Biochemist: The target is a PH domain-containing protein, with this sequence: MRLETYFEHDSDDQILQKRSHDELKLWLQQINYNVEESDRLAKISSNVLKDRALRDAFLEMITYMQDVLKELKAYEKSMPNYKECDHLECDMFYINKHQSIGHKYLNTIKGYQKIKDTFYSQFLH

The starting nanobody is: QLQLVESGGGLVQAGGSMRLSCAASRNIGFNTMGWHRQAPGKQRELVAKIKNDKPYYADSVKGRFTISRDNTKNTVYLQMNSLKVEDTAVYYCAAESNFIDRTYWGQGTQVTVSS

Structure prediction before any mutation:
Amino acid sequence: MRLETYFEHDSDDQILQKRSHDELKLWLQQINYNVEESDRLAKISSNVLKDRALRDAFLEMITYMQDVLKELKAYEKSMPNYKECDHLECDMFYINKHQSIGHKYLNTIKGYQKIKDTFYSQFLH
Amino acid sequence: QLQLVESGGGLVQAGGSMRLSCAASRNIGFNTMGWHRQAPGKQRELVAKIKNDKPYYADSVKGRFTISRDNTKNTVYLQMNSLKVEDTAVYYCAAESNFIDRTYWGQGTQVTVSS
Repeated sequence: MRLETYFEHDSDDQILQKRSHDELKLWLQQINYNVEESDRLAKISSNVLKDRALRDAFLEMITYMQDVLKELKAYEKSMPNYKECDHLECDMFYINKHQSIGHKYLNTIKGYQKIKDTFYSQFLH
Repeated sequence: QLQLVESGGGLVQAGGSMRLSCAASRNIGFNTMGWHRQAPGKQRELVAKIKNDKPYYADSVKGRFTISRDNTKNTVYLQMNSLKVEDTAVYYCAAESNFIDRTYWGQGTQVTVSS
């Protein structure tokens, strides 16, 4: 009877894939919520603050975040191909892709906080 | 979704003046508006930008060019004085969002300065 040897690399890849997918789910949830919140803040900007420029800024943010959602969903759709990776260069491609999309997500959140700060400043004058 | 249309370019003699206009399709109050130019065989370079009503200029145009904007008309201007042959380029209007990583570009307008 022969014992099969498992490579530590394969176990690590499975852990990374799960973490990446769980993190991506959180990013999708956050962006979806921010889109719905932005719609409400655009309406308040227009109807309460009478600030057309701020309304237009929230509408632009919505369009941008919808584009980010498209990228996140496309990345999620590509994740089953991760399980078929059989060499280091393929693994590194997916790690780098996750990091790149994560930076775009973070920058999106930072921009959204900035527009919300601008919105709140209209009440603190 | 933000569209920019440049106008006012053309042929001008060295030492002359010209004013470029850029009409935006939406409010630009939360945008950093700018002008870039690209001479034949060169990379596109920043000429001037205006952020929070504060202008910035490339060294090559400082004192000769003036950027301004009229938010009520959604329009940004570049007044170019004391024009030189080396100012010959296609001039592009640019709008940077203050909140997202997105820059909108116009189609460009040719400025030709003859000696």

Structural biologist: All the structures and binding effects we discuss are computed predictions rather than measurements.

Biochemist: Numbering each chain sequentially, what do F30Y and F99H do to the binder?

Structural biologist: Phe30 in CDR1 rests on the target's Ala53, Leu54 and Thr118, and Phe99 in CDR3 on its Ala57, Lys114 and Ile115. The pair is predicted to weaken binding greatly. No reliable pose emerges, so contacts cannot say why. The starting design remains the template, the best so far, on which we build.

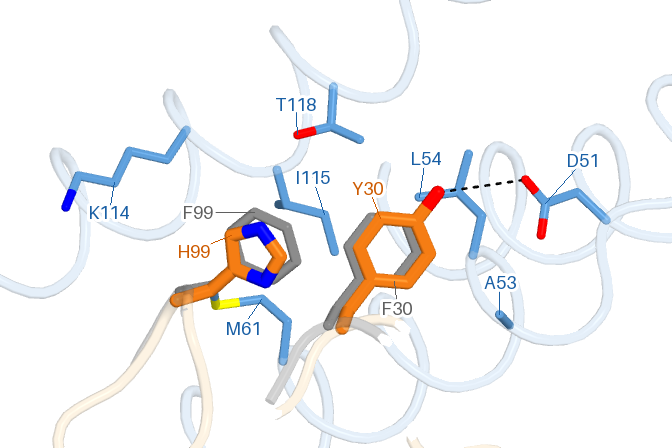
F30Y and F99H are shown near target Ala53 and Ile115, with old side chains gray, new ones orange and target residues blue. Dashes in these pictures mark polar contacts in a single prediction; the description keeps to bonds found in a majority of the models.

Biochemist: What about F30Y with D101P?

Structural biologist: Phe30 sits as before, while Asp101 in CDR3 only grazes target Tyr64. This is a predicted gain, and both changes enter the template. Tyr30 keeps the old packing and adds target Asp51, touching it and hydrogen bonding to it. Pro101 settles against target Tyr64, which binder Arg102 leaves. Either change could be responsible, and His99 now looks the likelier cause of the previous loss.

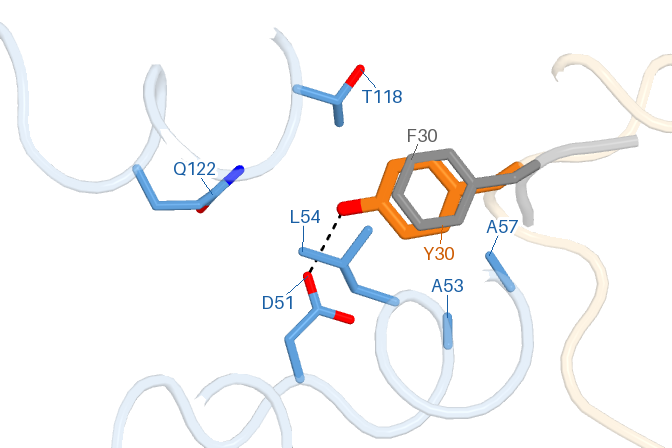
F30Y is shown with target Asp51, Ala53, Leu54 and Thr118.

Biochemist: And S97N with I100M, both in CDR3?

Structural biologist: Ser97 brushes target Glu60, and Ile100 lies against target Glu60, Met61 and Tyr64. These changes are expected to hurt. Asn97 hydrogen bonds to Glu60, but Met100 no longer touches that glutamate and binder Arg26 loses its salt bridge there. The new bond may not repay those losses.

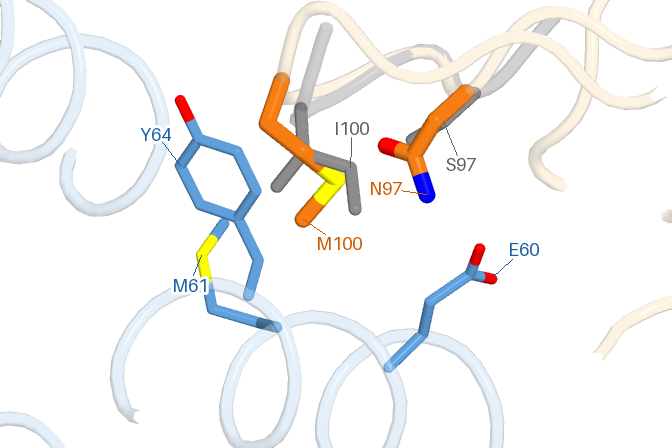
I100M and S97N appear beside target Glu60, Met61 and Tyr64.

Biochemist: How does N31F with I100V fare?

Structural biologist: Asn31 in CDR1 has no lasting contact, while Ile100 covers the target's Glu60, Met61 and Tyr64. Predicted binding is about the same, so the template stays. Phe31 skims Glu60, and Val100 keeps all three partners, suggesting that a smaller branched side chain suffices.

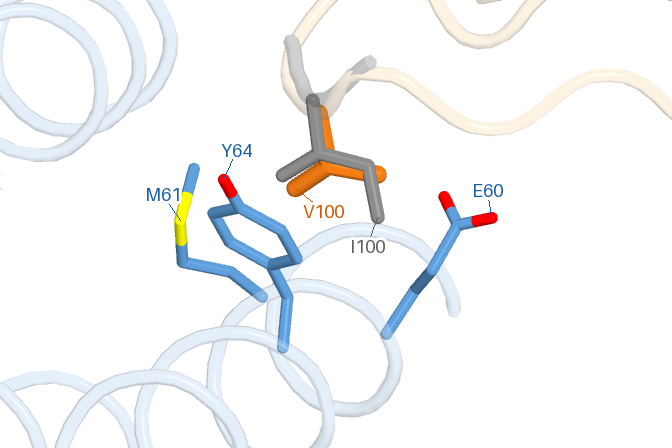
I100V is drawn with target Glu60, Met61 and Tyr64.

Biochemist: What happens with Y30H and F99E?

Structural biologist: Tyr30 hydrogen bonds to target Asp51, and the template's Phe99 contacts target Ala57, Lys114, Ile115 and Thr118. The predicted loss is large. There is no dependable pose, though putting a carboxylate on that mostly nonpolar patch is plausibly costly.

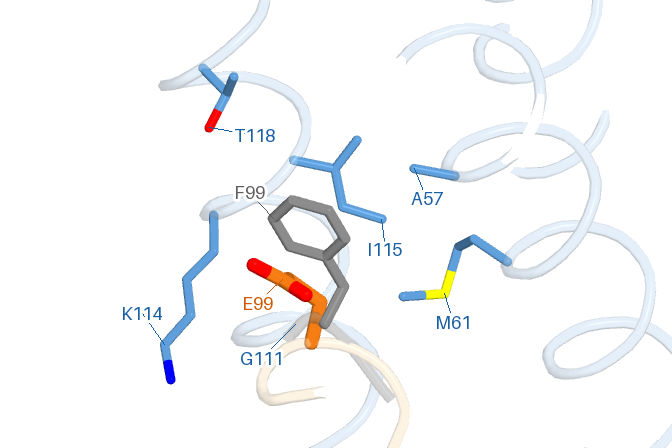
F99E is shown among target Ala57, Lys114, Ile115 and Thr118.

Biochemist: And R26K with Y30G, in CDR1?

Structural biologist: Arg26 pairs with target Glu60, and Tyr30 spans target Asp51, Ala53, Leu54 and Thr118. Binding is predicted to weaken sharply. Lys26 pairs with target Asp56 instead, Gly30 holds no contact, and binder Asn27 and Phe99 each lose some packing. Removing the ring probably leaves this surface uncovered, although the two changes are not separated.

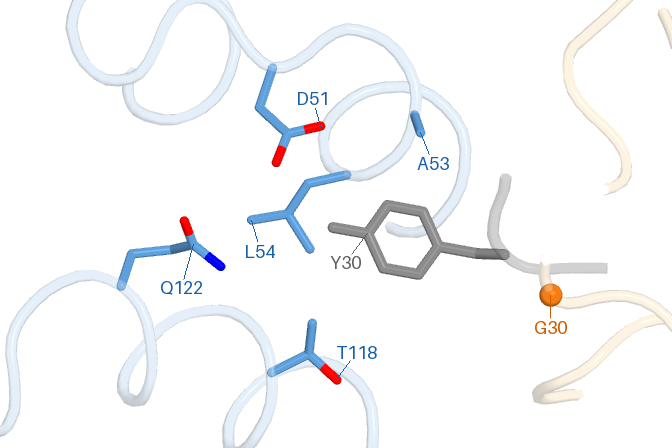
Y30G appears with target Asp51, Ala53, Leu54 and Thr118.

Biochemist: Suppose the candidate carries Y30W and Y104L?

Structural biologist: Both tyrosines hydrogen bond to target acids, Tyr30 to Asp51 and Tyr104 in CDR3 to Glu60. Replacing them is expected to hurt. Trp30 lies on target Ala53, Ala57 and Thr118 without bonding to Asp51, and Leu104 has no stable partner. The missing hydroxyls may explain it.

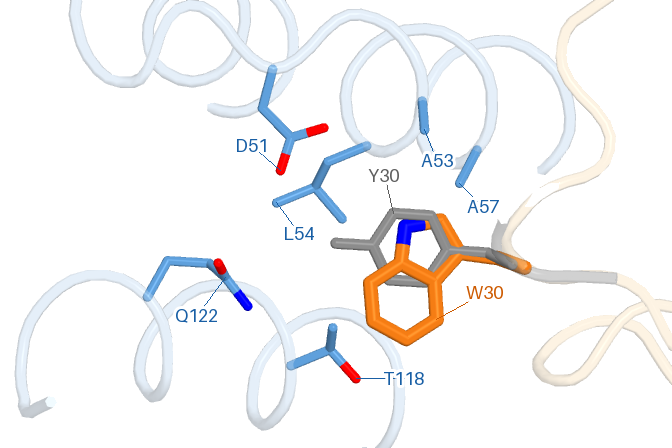
Y30W is drawn near target Asp51, Ala53, Ala57 and Thr118.

Biochemist: What do N27R and S97K do?

Structural biologist: Asn27 in CDR1 leans on target Ala53, and Ser97 just reaches target Glu60. Together the changes bring a large predicted loss. The model cannot place this binder reliably, so the cause is unclear, but nearby target acids evidently do not guarantee a benefit from positive charge.

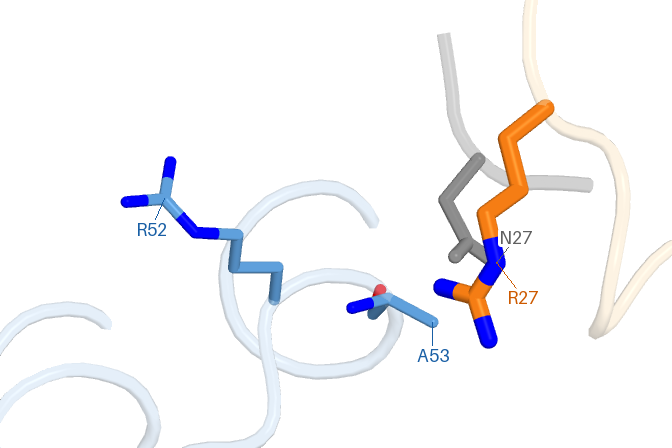
N27R is shown beside target Arg52 and Ala53.

Biochemist: How about N98Y and P101I, in CDR3?

Structural biologist: Asn98 makes a backbone hydrogen bond with target Lys114, and Pro101 rests on target Tyr64. This candidate is predicted to weaken binding. Tyr98 only grazes Lys114, and Ile101 meets target Asn107 instead of Tyr64. The original pair may hold the loop in a better shape.

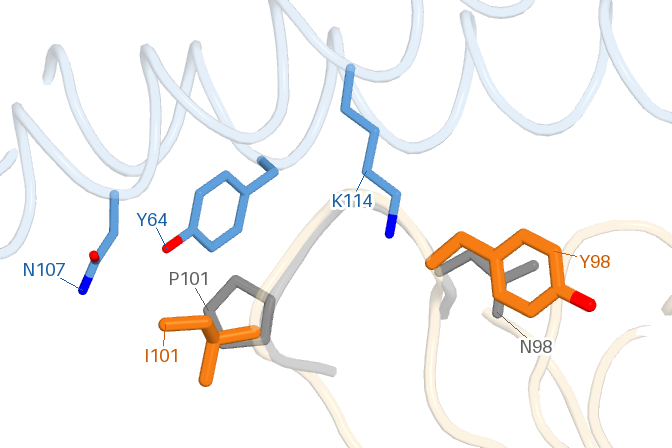
P101I and N98Y appear with target Tyr64, Asn107 and Lys114.

Biochemist: And Y30N with I100Y?

Structural biologist: Tyr30 covers the patch around target Ala53, and Ile100 the one around target Met61. The changes are expected to hurt badly, and no trustworthy pose results. Asparagine may be too small or tyrosine too bulky, but that is conjecture.

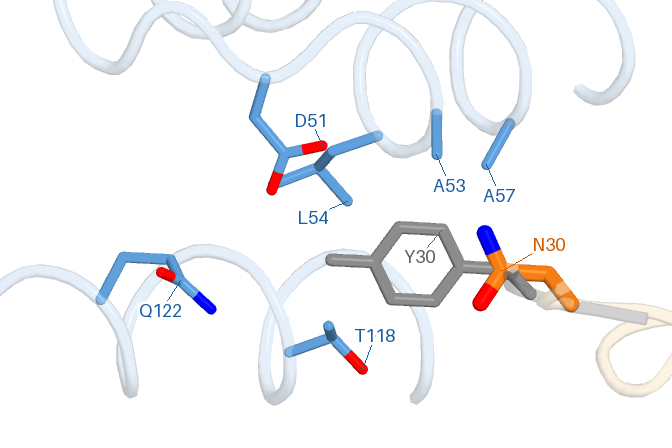
Y30N is shown with target Asp51, Ala53, Leu54 and Thr118.

Biochemist: What comes of N27M and Y30R?

Structural biologist: Asn27 and Tyr30 share target Ala53, with the tyrosine also reaching target Asp51, Leu54 and Thr118. A large loss is predicted. Met27 still touches Ala53, while Arg30 forms a salt bridge with Asp51 but gives up Leu54 and Thr118. A charge pair seems a poor substitute for the ring's packing.

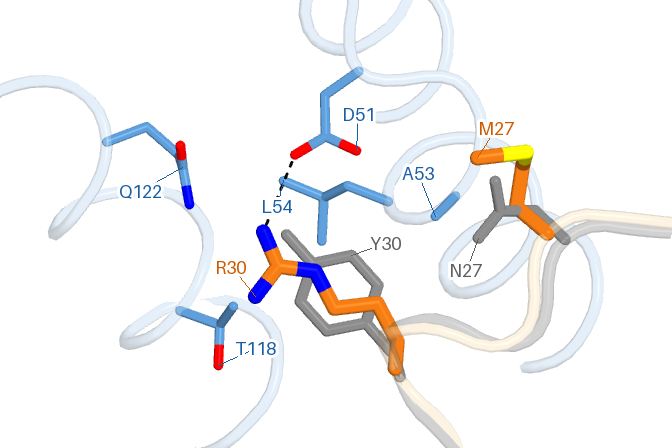
Y30R and N27M are drawn near target Asp51, Ala53 and Leu54.

Biochemist: And K54I with I100V?

Structural biologist: The binder's Lys54, in CDR2, has no persistent contact, and Ile100 meets target Glu60, Met61 and Tyr64. Predicted binding is essentially unchanged, and neither change is kept. Ile54 also finds no partner, while Val100 again preserves the packing, as expected of so similar a side chain.

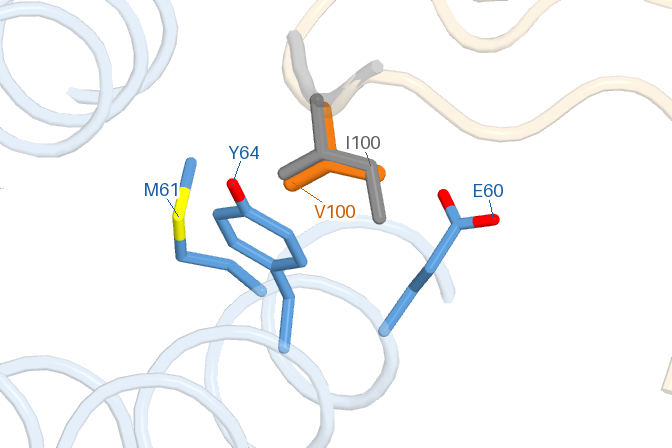
I100V appears beside target Glu60, Met61 and Tyr64.

Biochemist: What about Y30R with F99Y?

Structural biologist: Tyr30 lies over target Ala53 and Leu54, Phe99 over target Ala57 and Ile115, and both touch target Thr118. This pair is predicted to weaken binding greatly. Arg30 makes only a salt bridge to target Asp51, whereas Tyr99 retains most packing and hydrogen bonds to Thr118. That makes arginine the likelier cause.

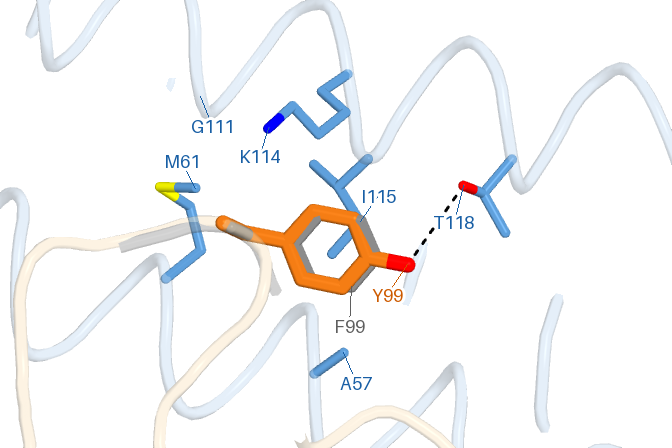
F99Y is shown with target Ala57, Lys114, Ile115 and Thr118.

Biochemist: How do Y30F and I100P fare?

Structural biologist: Tyr30 bonds to target Asp51, and Ile100 sits against target Glu60, Met61 and Tyr64. The result is a heavy predicted loss, with no reliable pose to inspect. Phenylalanine lacks the hydroxyl but was accommodated in the starting design, so I suspect that Pro100 distorts CDR3.

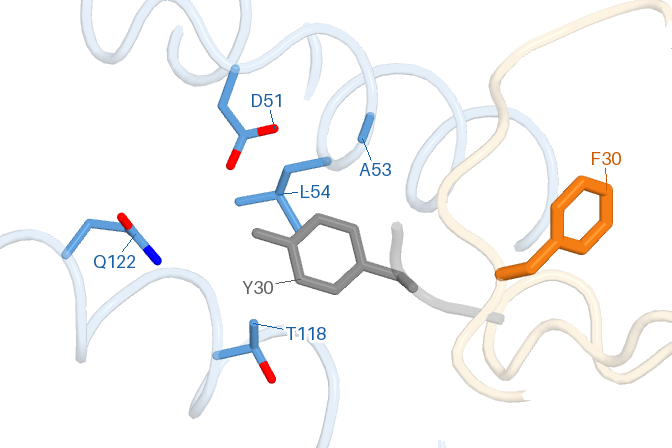
Y30F is laid onto the template's pose, near target Asp51, Ala53 and Leu54.

Biochemist: And N27L with F99M?

Structural biologist: Asn27 touches target Ala53, and Phe99 spans target Ala57, Lys114, Ile115 and Thr118. These changes are expected to hurt severely. The binder shifts, Leu27 loses contact, Met99 keeps only Ala57 and Ile115, and binder Tyr30 leaves target Asp51 and Ala53. A rigid ring at 99 may help seat both loops.

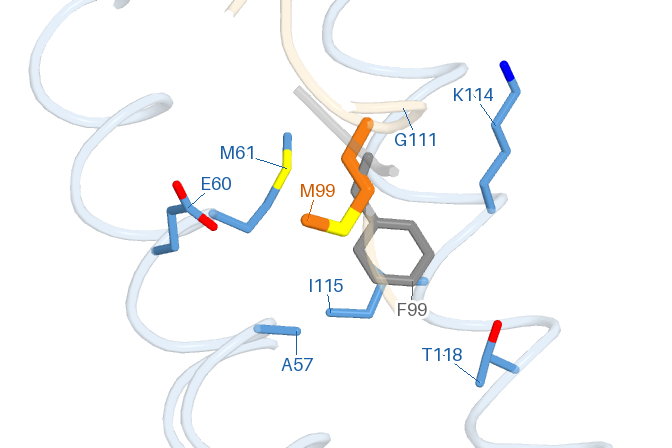
F99M is drawn among target Ala57, Lys114, Ile115 and Thr118.

Biochemist: What happens with N98I and F99E?

Structural biologist: Asn98 has its backbone bond to target Lys114, which Phe99 also touches. Here the predicted loss is large. Ile98 trades that bond for contact with target Ile115. Glu99 meets target Gly111, Lys114 and Ile115 but drops Ala57 and Thr118, and it forms no salt bridge that might offset burying its charge.

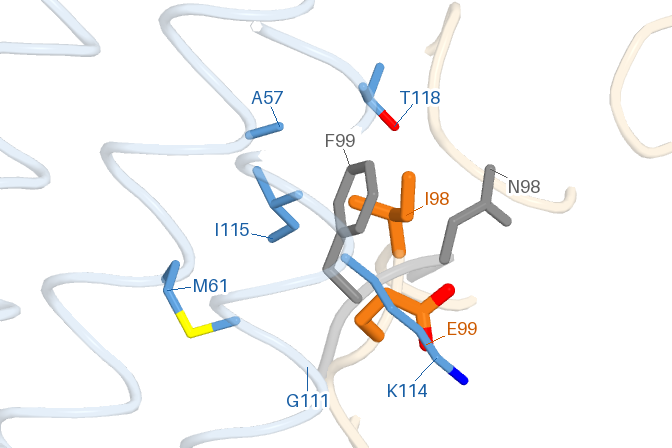
F99E and N98I appear with target Gly111, Lys114 and Ile115.

Biochemist: And N52G with F99Y?

Structural biologist: Asn52 in CDR2 has no regular partner, while Phe99 sits on target Ala57, Lys114, Ile115 and Thr118. Predicted binding holds about level, so the template stays. Gly52 adds no contact, and Tyr99 packs against the first three while hydrogen bonding to Thr118. Tyrosine thus seems tolerated, which further implicates Arg30 in their earlier pairing.

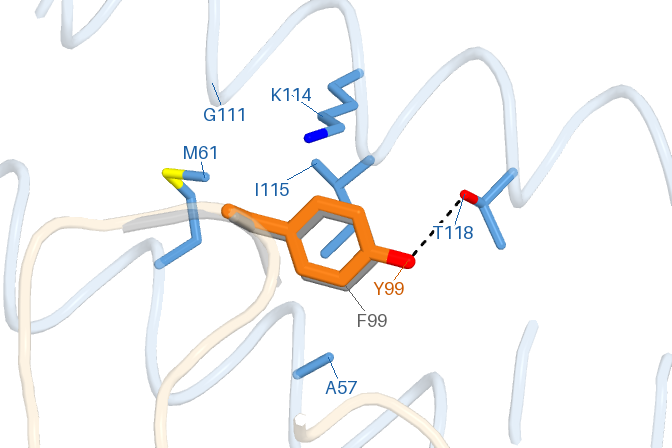
F99Y is drawn beside target Ala57, Lys114, Ile115 and Thr118.

Biochemist: What do G29K and N31Y do?

Structural biologist: Neither Gly29 nor Asn31, both in CDR1, steadily touches the target. The changes are predicted to strengthen binding, and both join the template. Lys29 forms a salt bridge with target Asp51, and Tyr31 hydrogen bonds to target Glu60. Binder Arg26 loses its bridge to Glu60, and Tyr30 its packing against Asp51, though its hydrogen bond survives. The longer side chains probably gain more than is lost, but neither can be credited alone.

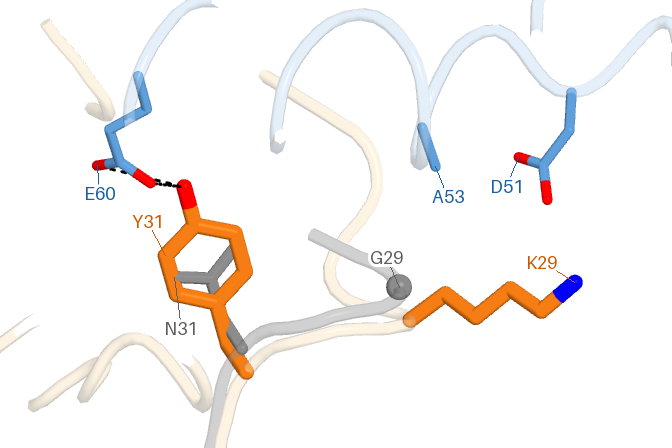
G29K and N31Y are shown with target Asp51, Ala53 and Glu60.

Biochemist: Which design is best overall?

Structural biologist: The one carrying G29K, F30Y, N31Y and D101P, a large predicted gain over the start: QLQLVESGGGLVQAGGSMRLSCAASRNIKYYTMGWHRQAPGKQRELVAKIKNDKPYYADSVKGRFTISRDNTKNTVYLQMNSLKVEDTAVYYCAAESNFIPRTYWGQGTQVTVSS

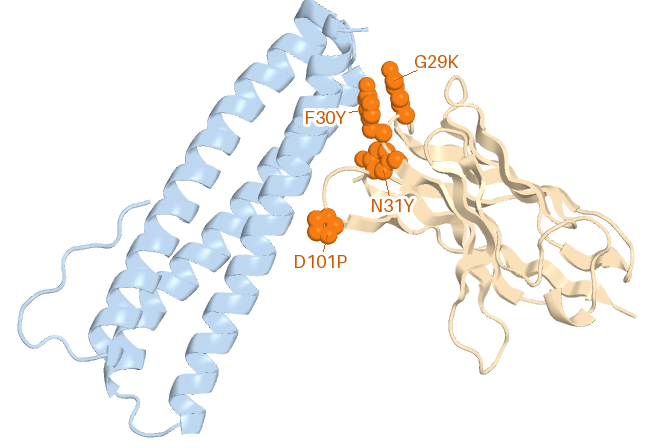
The whole final complex shows the target in pale blue and the binder in pale orange, with side chains that differ from the start as orange spheres.

Biochemist: So what does this target want from a binder?

Structural biologist: The predictions favor nonpolar packing against its helices, with polar partners for its acids. In CDR1, that means Tyr30, whose ring covers target Ala53, Leu54 and Thr118 while its hydroxyl reaches Asp51. Lys29 and Tyr31 are favored as a pair, engaging target Asp51 and Glu60.

In CDR3, they favor phenylalanine or tyrosine at 99 and isoleucine or valine at 100. The best design also keeps Asn98, Pro101, Arg102 and Tyr104, which meet target Lys114, Tyr64, Asp67 and Glu60, respectively.

They argue against trading the ring at 30 for arginine or something small, against glutamate, histidine or methionine at 99, and against proline, tyrosine or methionine at 100. Those warnings are inferred from paired changes, but both predicted gains add contacts while preserving the aromatic and branched core.